Target, the fungal large ribosomal subunit protein eL22: MAPKNTKAAAALKTVFKVDYSKPVADSIFDAAEFEKYLHDRIKVEGKTGQLADKVTLKRDASKLTITSTIPFSKRQIKYLTKKFIQKSVGSGFMRVVATSKDTYTLTYPNVADEEAEDAEDL

Starting binder, a 78-residue minibinder: SKARIARIKRYIARIERKLREAKEDFEKYQRFTKERGAPESLQEQVKEYYEQYIASLERQIARAKEKLAEEERKLAQQ

Predicted complex (target, then binder):
Amino acid sequence: MAPKNTKAAAALKTVFKVDYSKPVADSIFDAAEFEKYLHDRIKVEGKTGQLADKVTLKRDASKLTITSTIPFSKRQIKYLTKKFIQKSVGSGFMRVVATSKDTYTLTYPNVADEEAEDAEDL
Amino acid sequence: SKARIARIKRYIARIERKLREAKEDFEKYQRFTKERGAPESLQEQVKEYYEQYIASLERQIARAKEKLAEEERKLAQQ
């Protein structure tokens, strides 16, 4: 269903998701704090704190769903998620991976995913 | 040549920096996961990941230092 703004609703809504099921199950991720972080920092028309009818956040145990009636960047979601992780956990162990066109998933790396630095002198 | 030696030295410095950062991150995430009461399986995963990653970086450094010594010997023979 389109959002409440009838002129914007003539177009579309977009849905993005951040799947945090793994770190929540592992007790190292605070989904409520994450929702608040995004709420306070998502920019609408260049300004933070202006979500109102334009961007809706819905949190459940496994994911945060972001619904937007205005043009909205998936990259902004990834950026803010990475910043939240860096602030709360540190950046080194948890990754933000695009698992579909509309979903980022928080996951842990393994050694097979980490490449040795190229030997520039080799 | 001197250029090749310089490249190897820069590579070693870069990997040594990554190694220091990896050790710092290991301590940070071990502490973080313990403080949050994370499952033992995650604490083991953090340990296994960083131990393997650090060992990999140490091997890269050792190989590069060996190559550096070889190149320095070649230059000294000229």

The site on eL22 combines a hydrophobic patch with an acidic tail. The patch includes target Ile28, Val89, Phe93, Tyr108 and Pro109, with backbone available for hydrogen bonding in the loop from Gly90 to Phe93. Beyond Val111, the target's tail carries Glu114, Glu115, Asp118, Glu120 and Asp121.

The binder meets this surface with two helices and the loop between them. Each variant makes one swap in the parent sequence, meaning the best design so far, and is compared with it. All structures and binding effects described here are computed, and none has been measured.

## Variant 1: Arg7Lys

Arg7Lys, in helix 1, is predicted to stabilize the complex. The arginine has no lasting contact with eL22, whereas the lysine lies against target Glu120 and hydrogen bonds to the backbone of Asp121. Binder Tyr11 also gains contact with Glu120. The charge is unchanged, so the benefit probably comes from how the slimmer lysine fits the acidic tail. The swap is kept.

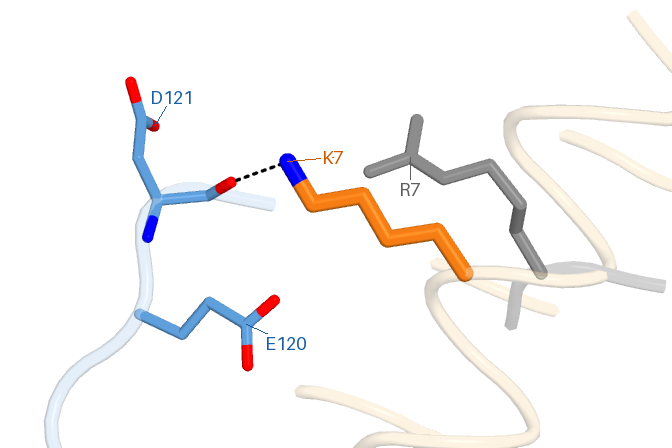
Arg7Lys beside target Glu120 and Asp121, with the old side chain in gray, the new one in orange and target residues in blue. The close-ups each come from a single predicted structure, whose polar contacts are dashed; the text counts only contacts that most of the models share.

## Variant 2: Ile15Leu

With Ile15Leu in helix 1, predicted affinity rises. Both side chains only graze target Asp118, but binder Tyr11 gains a hydrogen bond to that residue's backbone, and binder Tyr53 settles against it. Leucine suits helices better than isoleucine and may help position these neighbors. Leu15 joins Lys7 in the parent sequence.

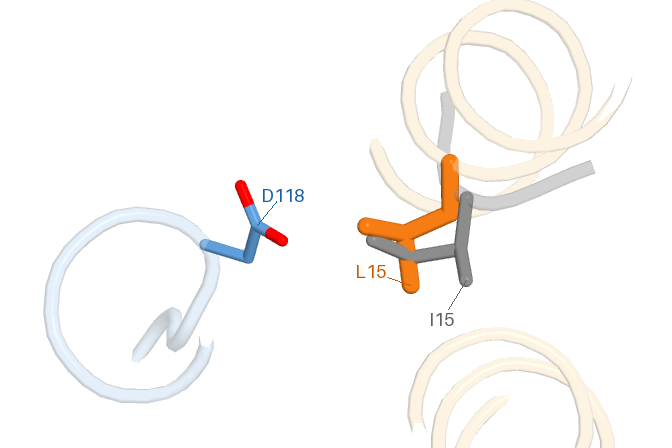
Ile15Leu near target Asp118.

## Variant 3: Tyr50Trp

Tyr50Trp, in helix 2, makes the design far less likely to bind, by the model. The tyrosine rests against target Phe93 and hydrogen bonds to the backbone of Gly92. With tryptophan, the binder cannot be placed reliably. A larger ring system lacking the hydroxyl probably fits this loop poorly, and Tyr50 stays.

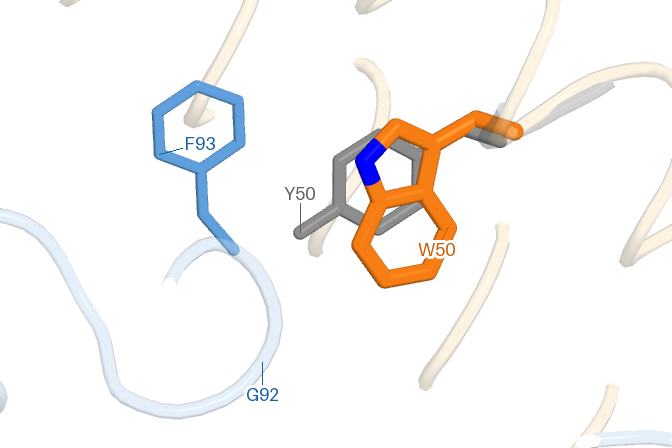
Tyr50Trp with target Gly92 and Phe93.

## Variant 4: Lys28Tyr

The Lys28Tyr variant is expected to be a much stronger binder. Lysine at this helix 1 position has no steady partner on eL22, while tyrosine hydrogen bonds to the backbone of target Val89. Its rigid ring plausibly holds the hydroxyl in place at the edge of the hydrophobic patch. The gain comes even though binder Gln45 loses contact with target Tyr108, and Tyr28 is carried forward.

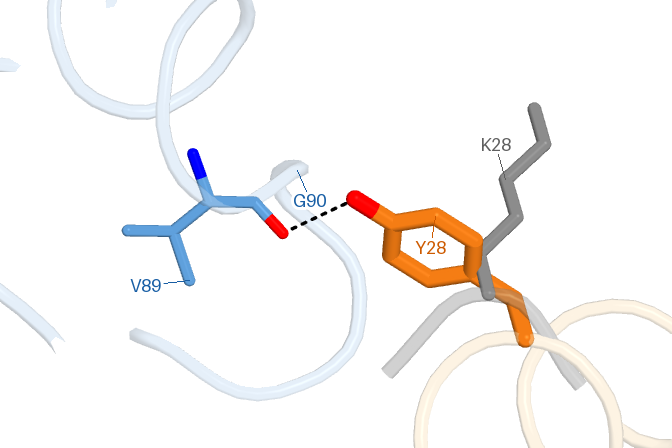
Lys28Tyr with target Val89 and Gly90.

## Variant 5: Leu57Lys

Predicted affinity falls with Leu57Lys in helix 2. Leucine only brushes target Asp118, and lysine forms a salt bridge with it, while binder Gln52 gains contact with target Val111. However, binder Tyr11 loses its bond to the Asp118 backbone, and binder Tyr53 loses both its hydrogen bond and its packing there. The new charge pair seems to displace more valuable interactions, so Leu57 remains.

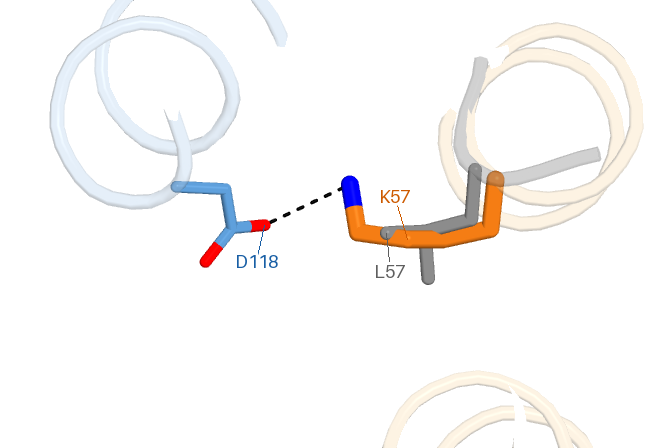
Leu57Lys beside target Asp118.

## Variant 6: Tyr29Ser

Tyr29Ser, in helix 1, is predicted to destabilize the complex. The tyrosine lies along the target from Val89 to Phe93, hydrogen bonding to the backbone of that stretch. Serine scarcely reaches target Ser91 and Phe93, probably because it is too short. Binder Tyr28 also loses its bond to Val89. New contacts from binder Tyr28 to target Gly90 and from binder Phe32 to target Ser88 do not compensate, and the swap is dropped.

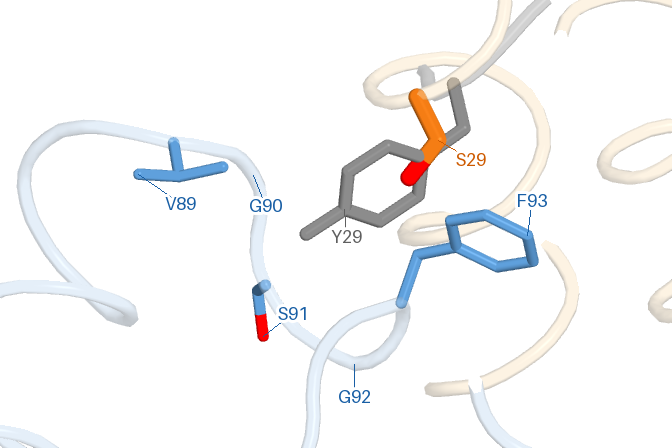
Tyr29Ser with the target segment from Val89 to Phe93.

## Variant 7: Gln52Phe

Gln52Phe, in helix 2, is far inferior by the score. Phenylalanine sits against target Val111, which glutamine only skims. Binder Gln45 also regains target Tyr108, and binder Tyr49 hydrogen bonds to target Glu114. Yet binder Tyr11 and Tyr53 lose the same interactions with target Asp118 as in Leu57Lys, suggesting that the bulky ring shifts the tail. The parent sequence keeps Gln52.

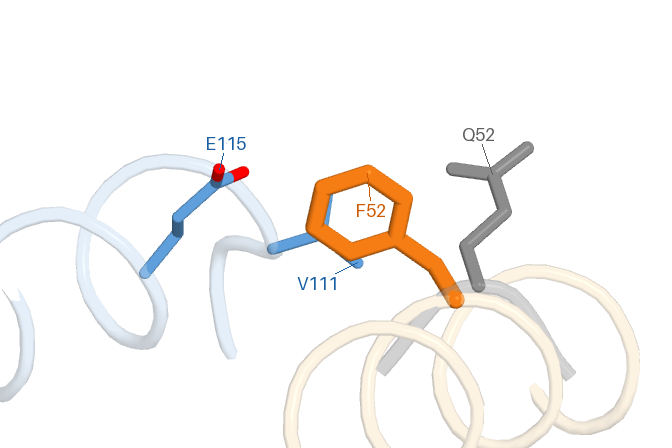
Gln52Phe with target Val111 and Glu115.

## Variant 8: Tyr50Ile

Predicted affinity falls sharply with Tyr50Ile, and no dependable model of the complex emerges. Isoleucine offers neither a flat ring for target Phe93 nor a hydroxyl for the Gly92 backbone. Together with the tryptophan result, this suggests that the position needs tyrosine's shape, its hydrogen bond, or both. The swap is discarded.

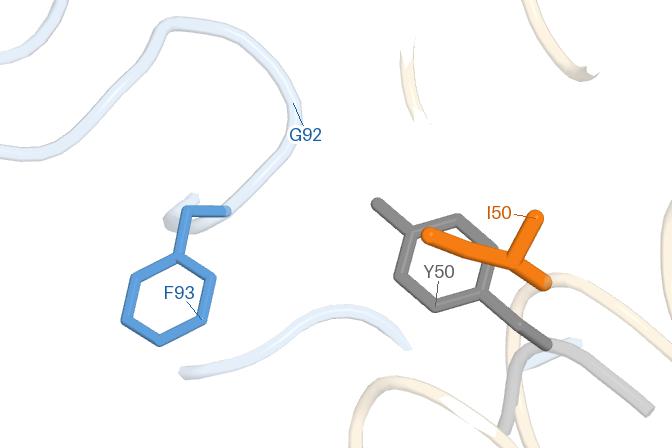
Tyr50Ile with target Gly92 and Phe93.

## Variant 9: Tyr49Gly

Tyr49Gly, in helix 2, is expected to give a much weaker binder. The tyrosine spans target Phe93, Pro109, Asn110, Val111 and Glu114, linking the patch to the start of the tail. With glycine, the binding arrangement becomes uncertain. Removing the side chain presumably empties this space and may also loosen the helix. Tyr49 is retained.

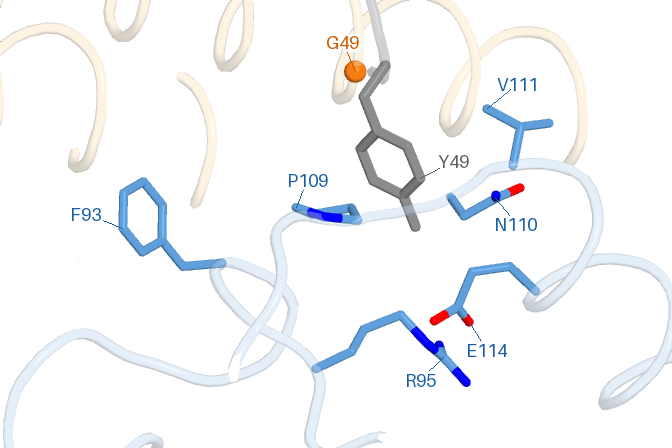
Tyr49Gly among target Phe93, Arg95, Pro109, Asn110, Val111 and Glu114.

## Variant 10: Tyr49Phe

Tyr49Phe leaves predicted affinity about the same. Phenylalanine touches the same target residues as tyrosine, which suggests that the ring does the work and the hydroxyl adds little. With no clear gain, the parent sequence keeps tyrosine.

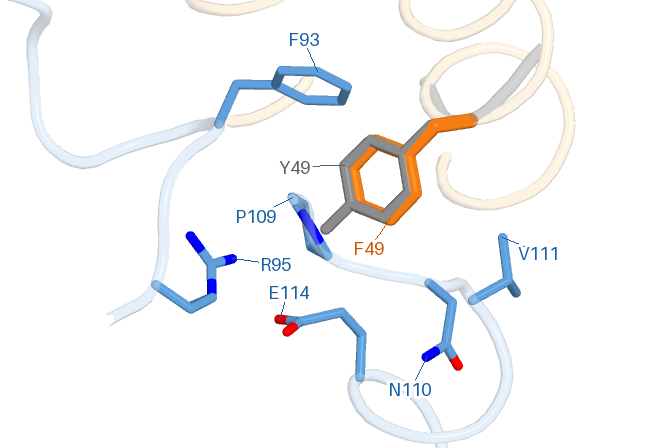
Tyr49Phe with target Phe93, Pro109, Asn110, Val111 and Glu114.

## Variant 11: Tyr29Leu

Tyr29Leu is predicted to destabilize the complex severely. Leucine still contacts target Val89 and Phe93, but its side chain cannot hydrogen bond to the loop. Binder Tyr50 and Tyr53 lose their bonds to target Gly92 and Asp118, respectively, and binder Tyr28 moves its bond from target Val89 to Ser88. Added packing by binder Phe32 and Gln52 does not offset this.

Leucine fares worse than serine, perhaps because a nonpolar group beside polar backbone disturbs more of the surrounding network. Tyr29 stays.

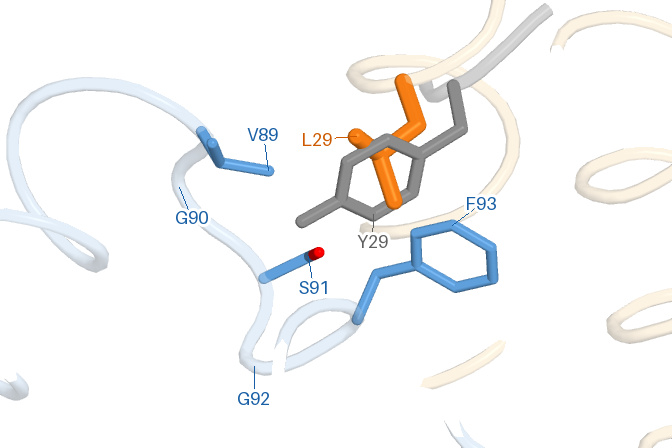
Tyr29Leu with target Val89, Gly90, Ser91, Gly92 and Phe93.

## Variant 12: Ser56Asn

With Ser56Asn in helix 2, the design is much less likely to bind, by the model. Serine nestles against target Glu115 and hydrogen bonds to it, whereas asparagine finds no lasting contact. The salt bridges from binder Arg14 to target Glu120 and from binder Lys18 to target Asp118 disappear, as does binder Tyr11's bond to the Asp118 backbone. Although binder Gln45 and Gln52 gain packing, the small hydroxyl appears to matter more, possibly by holding the tail in register. Ser56 is kept.

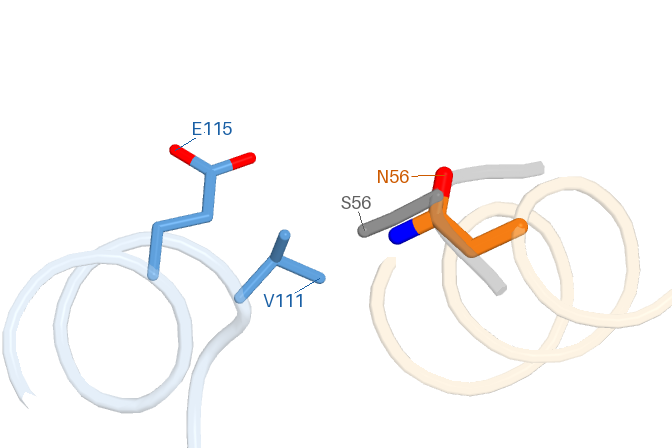
Ser56Asn with target Val111 and Glu115.

## Variant 13: Tyr49Ile

By the score, Tyr49Ile is far inferior to the parent sequence. The model gives no trustworthy placement, so new contacts cannot be read. Isoleucine is hydrophobic, but its short, branched shape probably cannot cover the surface from target Phe93 to Val111 as a ring does. The swap is not adopted.

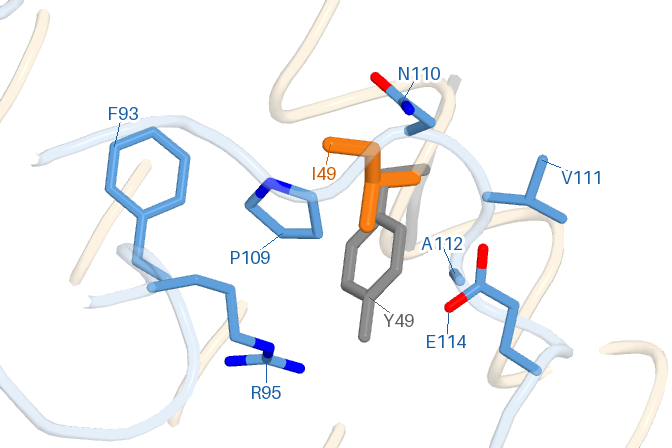
Tyr49Ile with target Phe93, Pro109, Val111, Ala112 and Glu114.

## Variant 14: Tyr49Gln

Tyr49Gln brings a steep fall in predicted affinity, and the binder's position is again unresolved. Glutamine has more reach than isoleucine, but a flexible polar chain is likely a poor substitute for a flat face against target Phe93 and Pro109. The parent sequence is unchanged.

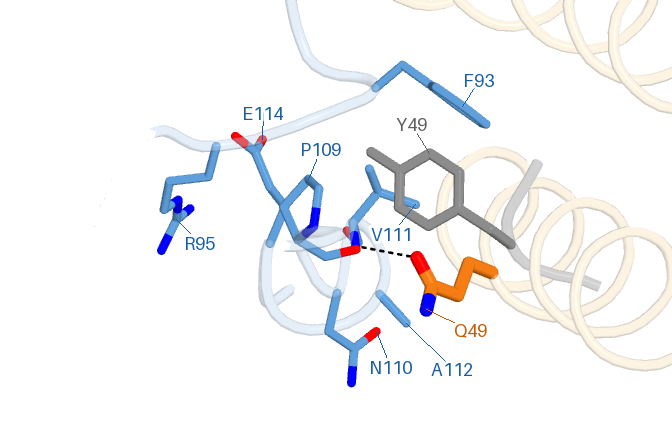
Tyr49Gln with target Phe93, Arg95, Pro109, Val111 and Glu114.

## Variant 15: Tyr49Ser

The Tyr49Ser variant is expected to be a far weaker binder, and it yields no reliable bound structure. Serine keeps a hydroxyl and loses the ring, the reverse of phenylalanine. Since only phenylalanine is tolerated among the replacements tried, aromatic packing is the likely requirement. Tyr49 remains.

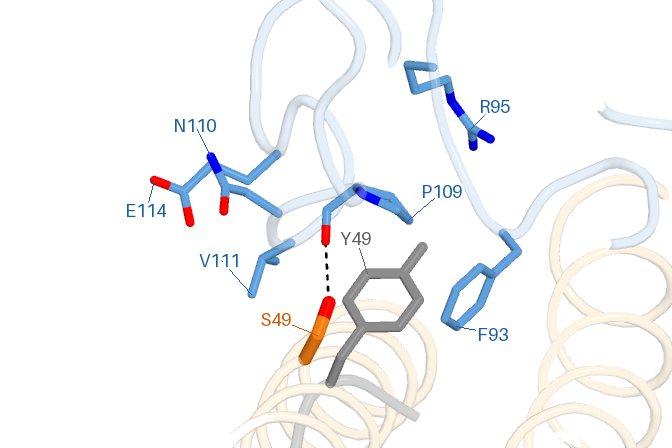
Tyr49Ser with target Phe93, Pro109, Asn110, Val111 and Glu114.

## Variant 16: Arg36Pro

Arg36Pro, near the end of helix 1, is predicted to destabilize the complex. Arginine makes glancing contact with target Ser27, Ile28 and Ser88, and proline has no steady partner. Binder Tyr28, Pro39 and Gln45 gain packing, but Tyr28 and Tyr29 lose their bonds to the backbone of target Val89, and Tyr29 also loses its bond to Gly90. Proline lacks a backbone NH and may distort the helix that carries these tyrosines. The swap is set aside.

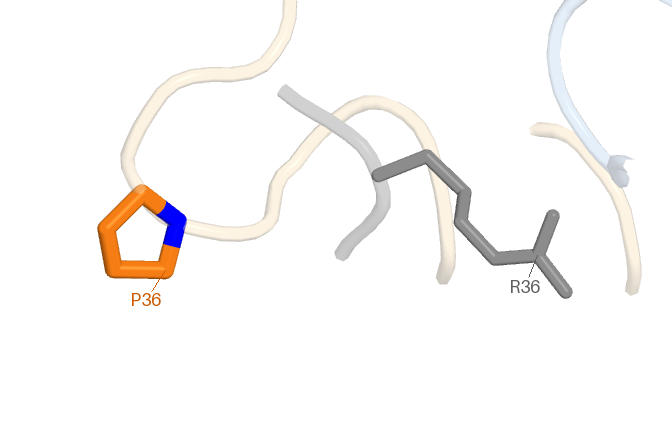
Arg36Pro, with the old binder laid onto the new pose and no target residue close enough to be drawn.

## Variant 17: Val46Ile

Val46Ile, in helix 2, is about level with the parent sequence by the score. Either side chain leans on target Phe93, and binder Tyr28 gains packing against target Val89. There seems to be room for the extra carbon but little reward for it, so Val46 stays.

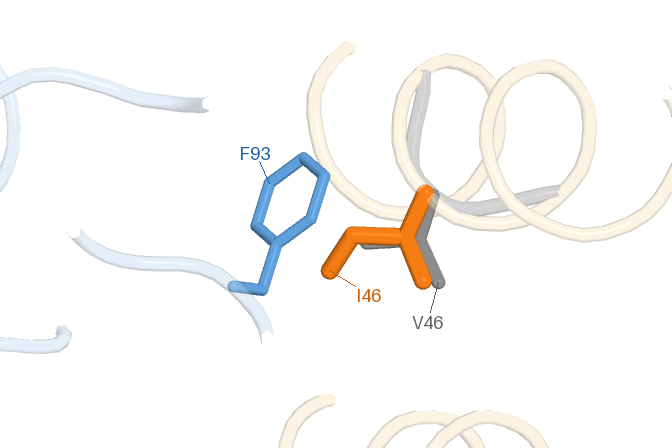
Val46Ile beside target Phe93.

## What eL22 wants from a binder

The best design in the series carries Arg7Lys + Ile15Leu + Lys28Tyr. It is expected to be a much stronger binder than the starting sequence, and its interface is modelled with confidence.

Final sequence: SKARIAKIKRYIARLERKLREAKEDFEYYQRFTKERGAPESLQEQVKEYYEQYIASLERQIARAKEKLAEEERKLAQQ

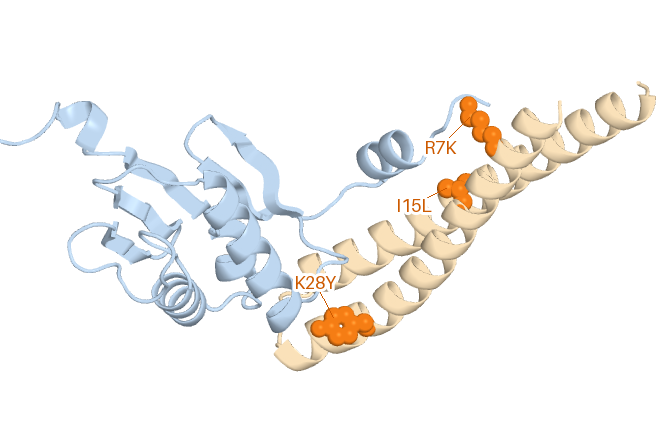
The whole final complex, with the target in pale blue, the binder in pale orange and the side chains that differ from the start as orange spheres.

Around target Val89 to Phe93, the predictions favor aromatic side chains. Tyrosines at binder positions 28, 29 and 50 hydrogen bond to the target backbone, while position 49 calls for a ring, with tyrosine and phenylalanine serving about equally. Binder Phe32, Pro39 and Leu42 cover the neighboring surface around target Asp26 and Ile28, and binder position 46 accepts valine or isoleucine.

Along the acidic tail, the predictions favor lysine at binder position 7, leucine at 15 and a small serine at 56. Binder Tyr11 and Tyr53 hold target Asp118, and binder Arg14, Lys18 and Arg59 form salt bridges with target Glu120, Asp118 and Glu115, respectively, though no variant tests these binder residues directly.

The predictions disfavor removing the ring at binder position 29, 49 or 50, enlarging it at 50, and placing proline at 36 or asparagine at 56. They also disfavor phenylalanine at 52 and lysine at 57, where an attractive new contact comes with the loss of existing hydrogen bonds to target Asp118.